# Side-chain changes in a minibinder against a TetR family regulator

The target was a TetR family transcriptional regulator from Bacillaceae.

Target sequence: MRGEDKRELILKSAIKVISEKGISNFSISNICEIANISKGGFMYHFPSKEALLQSLHEFIIKFVKDLVDEELKVRNSYTEAYIYASYTVSKSEEIKAYTSLLNYETEAKELLAVWNNFYIEVLNNLSQELSPEWVSFVDIMVEGLWMKGAYYNDHNLMPAIELLTKLIKMKE

Starting binder sequence: SFVISFFQFRQLMFRAVDIFAEANTVLNDGDDSDERRKDLRRSMRRFRKLLDYLEKNSSKSENSRTVRLFRVFKEILRILLRL

Co-folded model of the target and the binder:
């Protein structure tokens, strides 16, 4: 039995519960049902819903970072990789879960620290390639893409990605 | 003077994304009607005017990143309106 595989399965199942059934259905029972595990098996990995929440945010951040790493294999810059990875994020169950969790967790400052560290890393990498104004522009456009993707299932955001990338190349 | 709420900021981002997507489609697609191009240009001019207003009337307490964004968006819209 692979403990790390079970942990990841629980996290993916939690994301699926939130993204498909909504935050009001975010419960240990619903997660266990989707993951096809016992509550004892769940409690072994996550002794509380609060422990799960921290791991969910870390898992979503890793999902985004892994997509950026994949784009870096084929893109010419970190900026381009981040923009194209962010398109894939905008279509994901992970971003839907993220936006729902933010509304659910209004007071969790420690969880916000994990995301702040990620955003600092992104801003530092963008700053090596872009002026501060363009860093701000990319940062906000990506946030807009993520939020719009989370609220709209059938919106084609690729034209916005293509124009953003084109404009950045023109300013370089 | 004022500070933009989170809801207002979100609506600005949605509008910017929508304009960007439409602009790429219209400017790269040769078979779009004159009416669609006119509607897009009108939307871009209105958004640029809104950004001018927001920049001009922002309070000192407004986030400097947000004010800088208004300036960058205005520049991008100026470029797109010339195409």
């Amino acid at each position: 039995m692979r403990g790390e595989d079970k942990r990841e399965l629980i996290l993916k199942s939690a994301i699926k519960v939130i993204s498909e059934k909504g935050i009001s259905n975010f419960s240990i029972s619903n997660i266990c049902e989707i993951a096809n595990i016992s509550k004892g098996g769940f409690m072994y990995h996550f002794p509380s819903k609060e422990a799960l929440l921290q791991s969910l945010h870390e898992f979503i951040i890793k999902f985004v970072k892994d997509l950026v790493d994949e784009e870096l294999k084929v893109r010419n810059s970190y900026t381009e990789a981040y923009i194209y990875a962010s398109y894939t994020v905008s279509k994901s169950e992970e971003i839907k879960a993220y936006t729902s969790l933010l509304n659910y967790e209004t007071e969790a400052k420690e969880l916000l620290a994990v995301w702040n560290n990620f955003y600092i890393e992104v801003l530092n990498n963008l700053s090596q390639e872009l002026s501060p104004e363009w860093v701000s522009f990319v940062d906000i456009m990506v946030e807009g893409l993520w939020m719009k993707g989370a609220y709209y299932n059938d919106h084609n955001l690729m034209p916005a990605i293509e124009l953003l990338t084109k404009l950045i190349k023109m300013k370089e | 003077s004022f500070v933009i709420s989170f809801f207002q900021f979100r609506q600005l981002m949605f509008r910017a994304v929508d304009i960007f997507a439409e602009a790429n489609t219209v400017l790269n697609d040769g078979d779009d009607s004159d009416e669609r191009r006119k509607d897009l240009r009108r939307s871009m001019r209105r958004f640029r005017k809104l950004l001018d207003y927001l920049e001009k009337n922002s309070s000192k307490s407004e986030n400097s990143r947000t004010v800088r964004l208004f300036r960058v968006f205005k520049e991008i819209l100026r470029i797109l309106l010339r195409l």

All structures and binding outcomes described here came from computational prediction, not from measurement.

## Binder helices 1 and 3

The first candidate carried A21M, and the starting design was predicted to remain the better binder. Binder Ala21, in helix 1, had only grazed target Pro159 and Ala160. Methionine may have needed more room than this spot offered, but the variant could not be placed reliably on the target, so the cause remained uncertain.

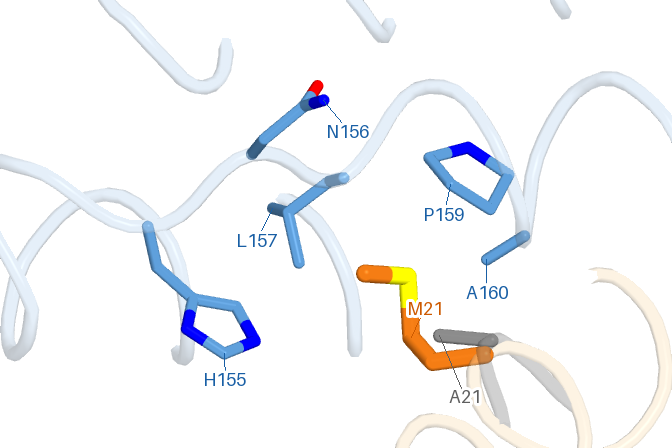
A21M near target Pro159 and Ala160, with the old side chain in gray, the new one in orange and target residues in blue. Each close-up shows one of several predicted models, with close polar atoms joined by dashes; only those that persist from model to model count as bonds in the text.

Taken on its own, L69I appeared to disfavor binding in the prediction. Binder Leu69, in helix 3, had rested against target Phe137 and Ile140. Isoleucine is equally hydrophobic but branches closer to the backbone, which may have suited this surface less well. No dependable bound arrangement emerged to test that idea.

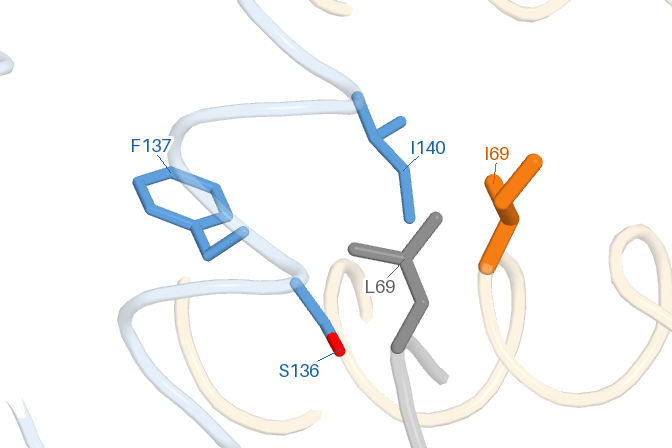
L69I with target Ser136, Phe137 and Ile140.

F9A, when placed in the starting design, shifted predicted binding unfavorably. The ring of binder Phe9, in helix 1, had lain against target Ile140. Alanine removed that ring and presumably its hydrophobic contact, although the variant's position on the target was uncertain.

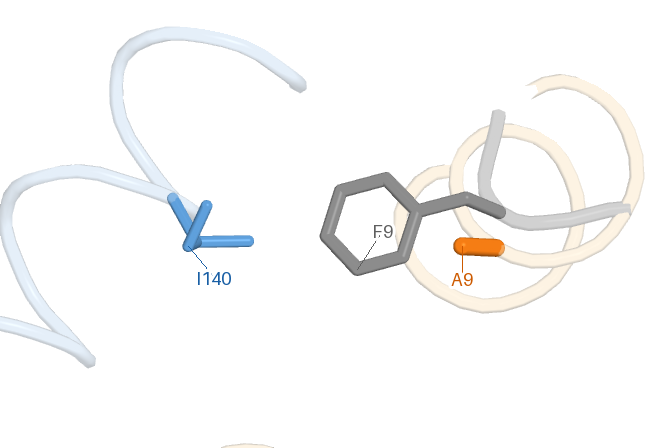
F9A beside target Ile140.

The candidate with N28K was a weaker predicted hit than the starting design, which therefore stayed the best design so far. Binder Asn28, in helix 1, had brushed target Lys166. A second positive charge there could have been repulsive, but this complex also lacked a trustworthy geometry.

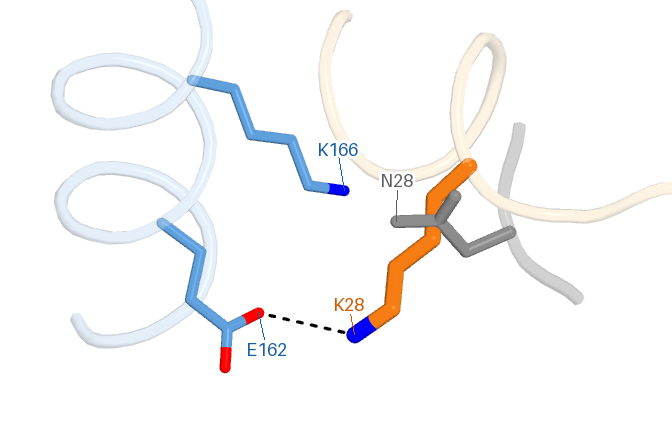
N28K with target Glu162 and Lys166.

## Around target Ile140, Glu143 and Met147

Taken alone, M13L gave a variant expected to bind more tightly than the best design so far, and the change was kept. Binder Met13, in helix 1, had covered target Ile140 and Gly144. Leucine retained both contacts and added Glu143. Glycine leaves a shallow hollow on a helix surface, and the branched tip of leucine may have filled it more snugly.

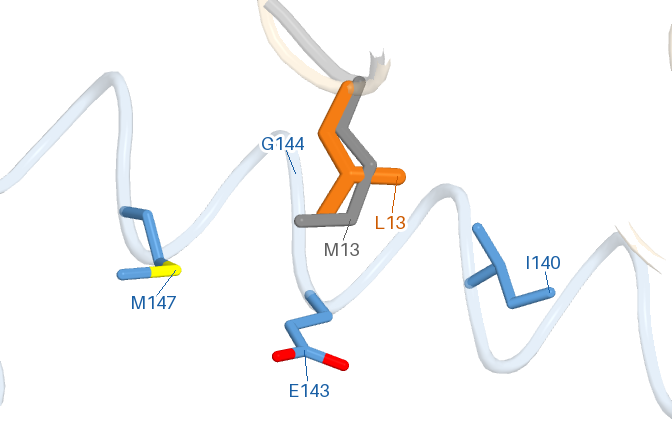
M13L with target Ile140, Glu143, Gly144 and Met147.

With F6Y and R68Q in place, the binder was predicted to outbind the best design so far, and both were carried forward. In binder helix 1, Phe6 had leaned on target Met147, which Tyr6 scarcely reached. In helix 3, Arg68 had lain against target Ser136, whereas Gln68 hydrogen-bonded to that serine and contacted both it and Ile140. The shorter, neutral amide seemed suited to a small polar partner beside a hydrophobic patch, but neither change was tested alone.

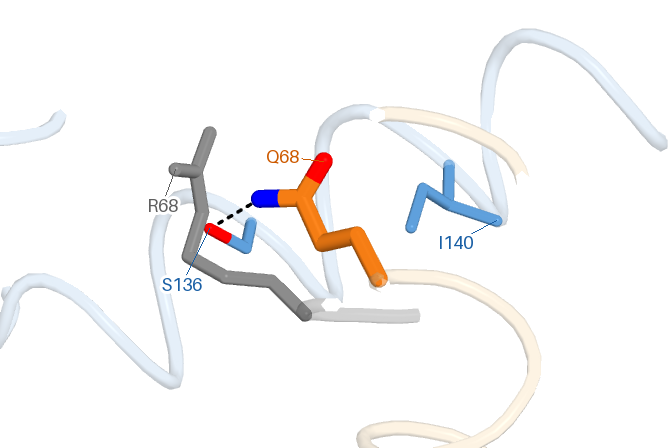
R68Q with target Ser136 and Ile140.

Once L69M was introduced, the best design so far was outperformed in predicted binding, and the change was retained. By this stage binder Leu69 made only marginal contact with target Ile140, whereas Met69 settled against it. Together with the isoleucine result, this suggested that the position favored the reach and flexibility of an unbranched chain.

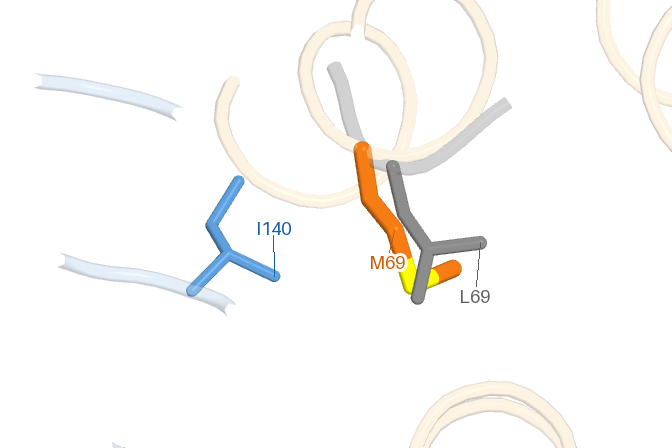
L69M beside target Ile140.

On its own, F9L appeared to disfavor computed binding strongly. Binder Phe9 now only skimmed target Glu143, and Leu9 had no stable target contact. A hydrogen bond from binder Tyr6 to Glu143, present in the best design so far, also disappeared. Since both alanine and leucine fared poorly, the aromatic ring may have supported the surrounding interface more than its direct contacts implied.

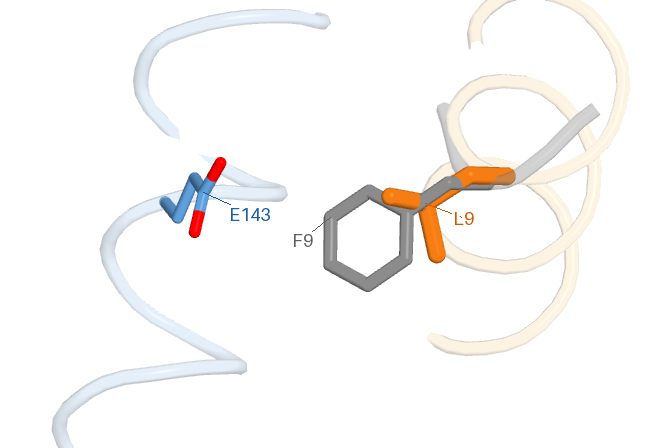
F9L near target Glu143.

R65W and V72L, placed together in binder helix 3, shifted predicted binding sharply for the worse. Arg65 had formed salt bridges with target Asp139 and Glu143, while Trp65 lay against Ser136 and Ile140 instead. Leu72 kept the valine's contact with target Phe137 and added Glu133 and Ser136. Elsewhere, binder Tyr6 lost its bond to Glu143, and binder Phe20 separated from target Leu164. Leaving two acidic residues without their charged partner was a plausible cost, though the effects of the two changes could not be separated.

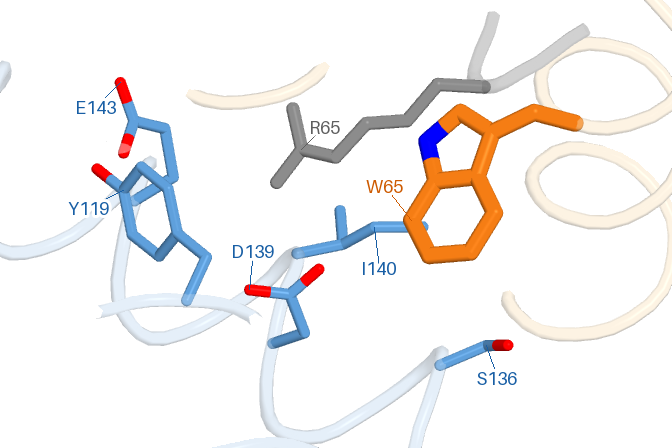
R65W with target Tyr119, Ser136, Asp139, Ile140 and Glu143.

The binder with R10W was a far weaker predicted hit than the best design so far. Arg10, in helix 1, had run along target Met147 and Tyr151 and hydrogen-bonded to the tyrosine. Trp10 kept only Met147. Binder Leu13 and Ala21 gained contacts with target Ile140 and Pro159, respectively, but the Tyr6 hydrogen bond was lost, as were binder Phe20's contacts with target Ala160 and Leu164. The rigid indole apparently could not replace a long aliphatic stem ending in a polar group.

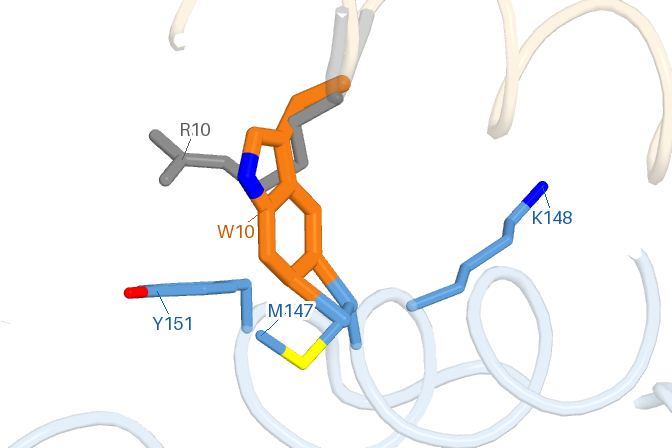
R10W with target Met147, Lys148 and Tyr151.

## The target Phe137–Met141 patch and its surroundings

Taken alone, A16M was expected to tighten binding relative to the best design so far, and it was adopted. Binder Ala16, in helix 1, had hardly reached target Met141, whereas Met16 packed against both Met141 and Phe137. Binder Leu13 and Val17 also gained contacts with target Ile140 and Met141, respectively, although binder Phe14 lost target Tyr151. The longer side chain probably filled vacant space over this hydrophobic patch.

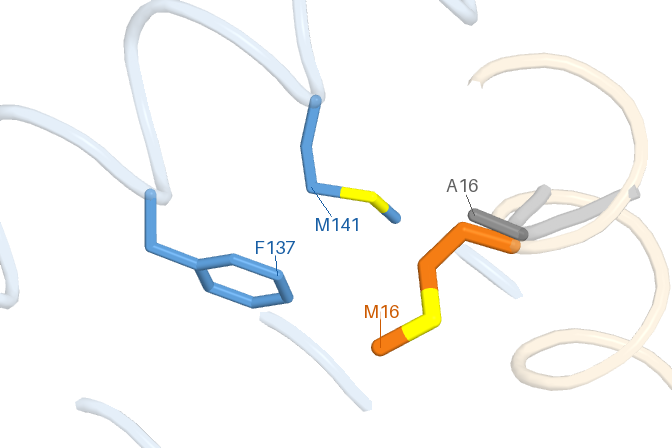
A16M with target Phe137 and Met141.

With F14K in place, the binder was predicted to underperform the best design so far. Phe14, in helix 1, had contacted target Met147, Lys148 and Tyr152. Lys14 kept the latter two but lost Met147, and binder Tyr6 again lost its bond to target Glu143. Reduced hydrophobic coverage and a positive charge beside Lys148 could both have contributed.

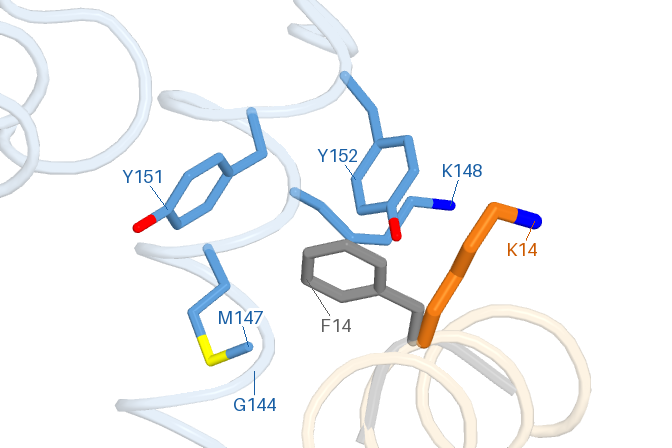
F14K with target Gly144, Met147, Lys148, Tyr151 and Tyr152.

When L50Y was introduced, the best design so far was matched in predicted binding, and the change was not kept. Neither leucine nor tyrosine at this position in binder helix 2 engaged the target consistently. A new contact between binder Glu75 and target Glu133 brought no evident benefit.

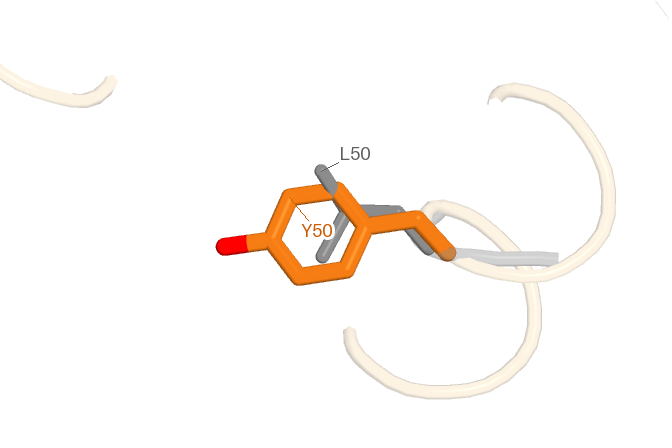
L50Y, with no target residue close enough to be drawn.

Taken on its own, F20M appeared neutral for computed binding, and phenylalanine was retained. Binder Phe20, in helix 1, had occupied a pocket lined by target Phe137, Met141, Ala160, Leu163, Leu164 and Leu167. Met20 reached all of these except Met141, suggesting that the pocket needed hydrophobic bulk more than an aromatic ring.

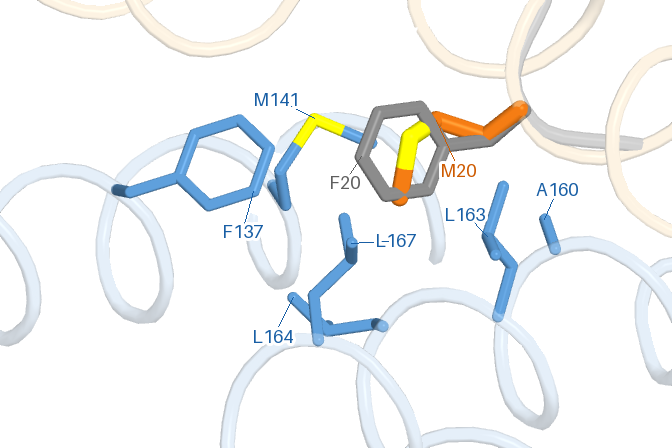
F20M with target Phe137, Met141, Ala160, Leu163, Leu164 and Leu167.

M16W and R65H, placed in the best design so far, moved predicted binding far in the unfavorable direction. Binder Trp16 contacted target Phe137 and Met141, as methionine had. Binder His65, shorter than arginine and mostly uncharged, lost both salt bridges and only grazed target Asp139. The Tyr6 hydrogen bond vanished, and binder Leu13 and Val17 lost target Ile140 and Leu145, respectively. The result again pointed toward the salt bridges, but crowding by tryptophan could also have been responsible.

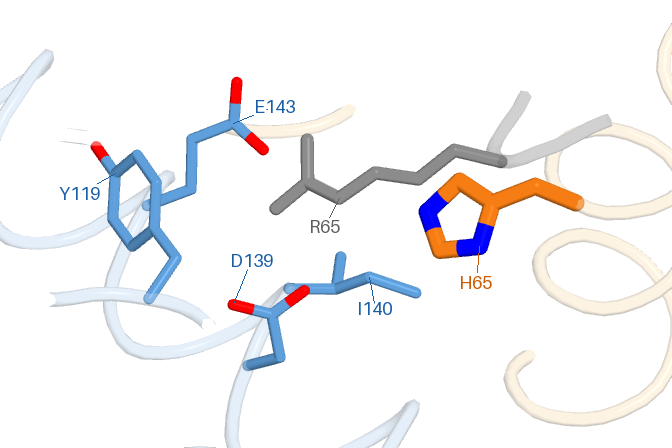
R65H with target Tyr119, Asp139, Ile140 and Glu143.

The candidate with N24Q was a predicted hit comparable to the best design so far and was not carried forward. Binder Asn24, in helix 1, had hydrogen-bonded to target Glu162, Lys166 and the Pro159 backbone, while touching Pro159 and Leu163. Gln24 packed against all four residues without those bonds. This packing, with a new hydrogen bond from binder Asn28 to Glu162, may have offset the loss.

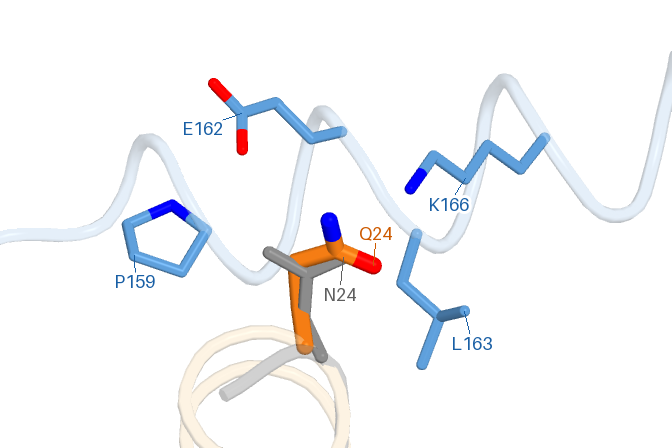
N24Q with target Pro159, Glu162, Leu163 and Lys166.

Taken alone, the M16I variant was expected to bind much less tightly than the best design so far. Binder Ile16 kept target Met141 but no longer reached Phe137. Binder Phe14, Val72 and Glu75 gained contacts with target Tyr151, Ile140 and Phe137, respectively, yet Tyr6, Leu13 and Val17 suffered the same losses as in the candidate containing Trp16. Shorter and branched near the backbone, isoleucine probably could not span the patch as methionine did.

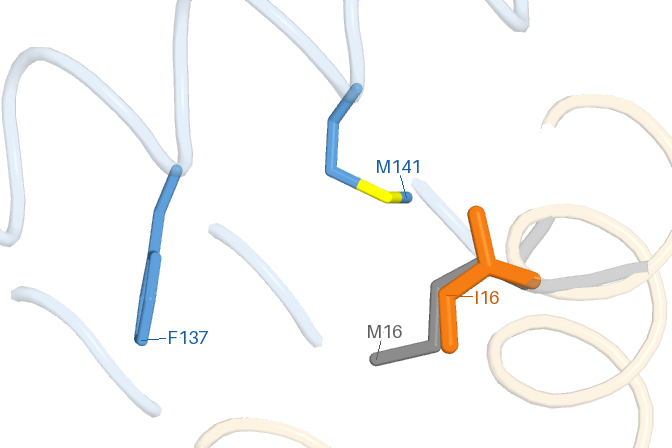
M16I with target Phe137 and Met141.

## The complete interface

The best design overall combined F6Y, M13L, A16M, R68Q and L69M. It was predicted to bind far better than the starting design, with a confidently modelled interface.

Final binder sequence: SFVISYFQFRQLLFRMVDIFAEANTVLNDGDDSDERRKDLRRSMRRFRKLLDYLEKNSSKSENSRTVQMFRVFKEILRILLRL

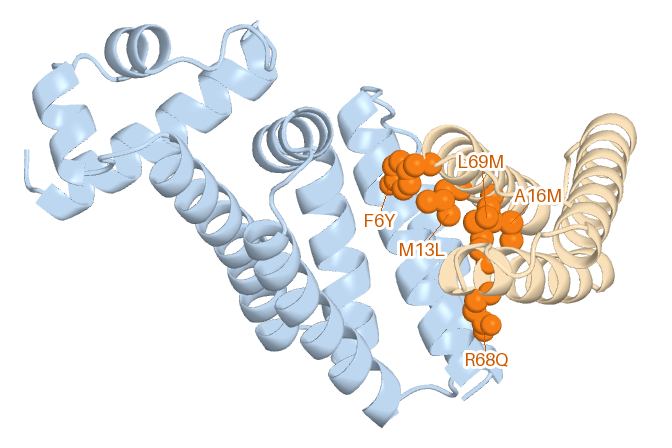
The final complex, with the target in pale blue, the binder in pale orange and side chains that differ from the start as orange spheres.

The predictions favored a hydrophobic center built from binder helices 1 and 3. Leu13 covered target Gly144, while flexible methionines at binder positions 16 and 69 reached the Phe137–Met141 patch and Ile140, respectively. Phenylalanine or methionine served at position 20, in the pocket by target Leu163 and Leu167. Binder Val17, Val72, Phe73, Ile76 and Leu80 completed this surface, and aromatic rings were preferred at positions 9 and 14.

Around that center, the predictions favored polar partners. Binder Arg10 bonded to target Tyr151, binder Arg65 paired with target Asp139 and Glu143, and either amide served at position 24. Binder Tyr6 and Gln68, supported only as a pair, bonded to target Glu143 and Ser136, while the untested binder Asp18 paired with target Lys148. The predictions argued against isoleucine at binder positions 16 and 69, smaller aliphatic residues at 9, tryptophan at 10, methionine at 21 and lysine at 14 or 28. Replacing Arg65 also looked unfavorable, although it was only ever tried alongside another change.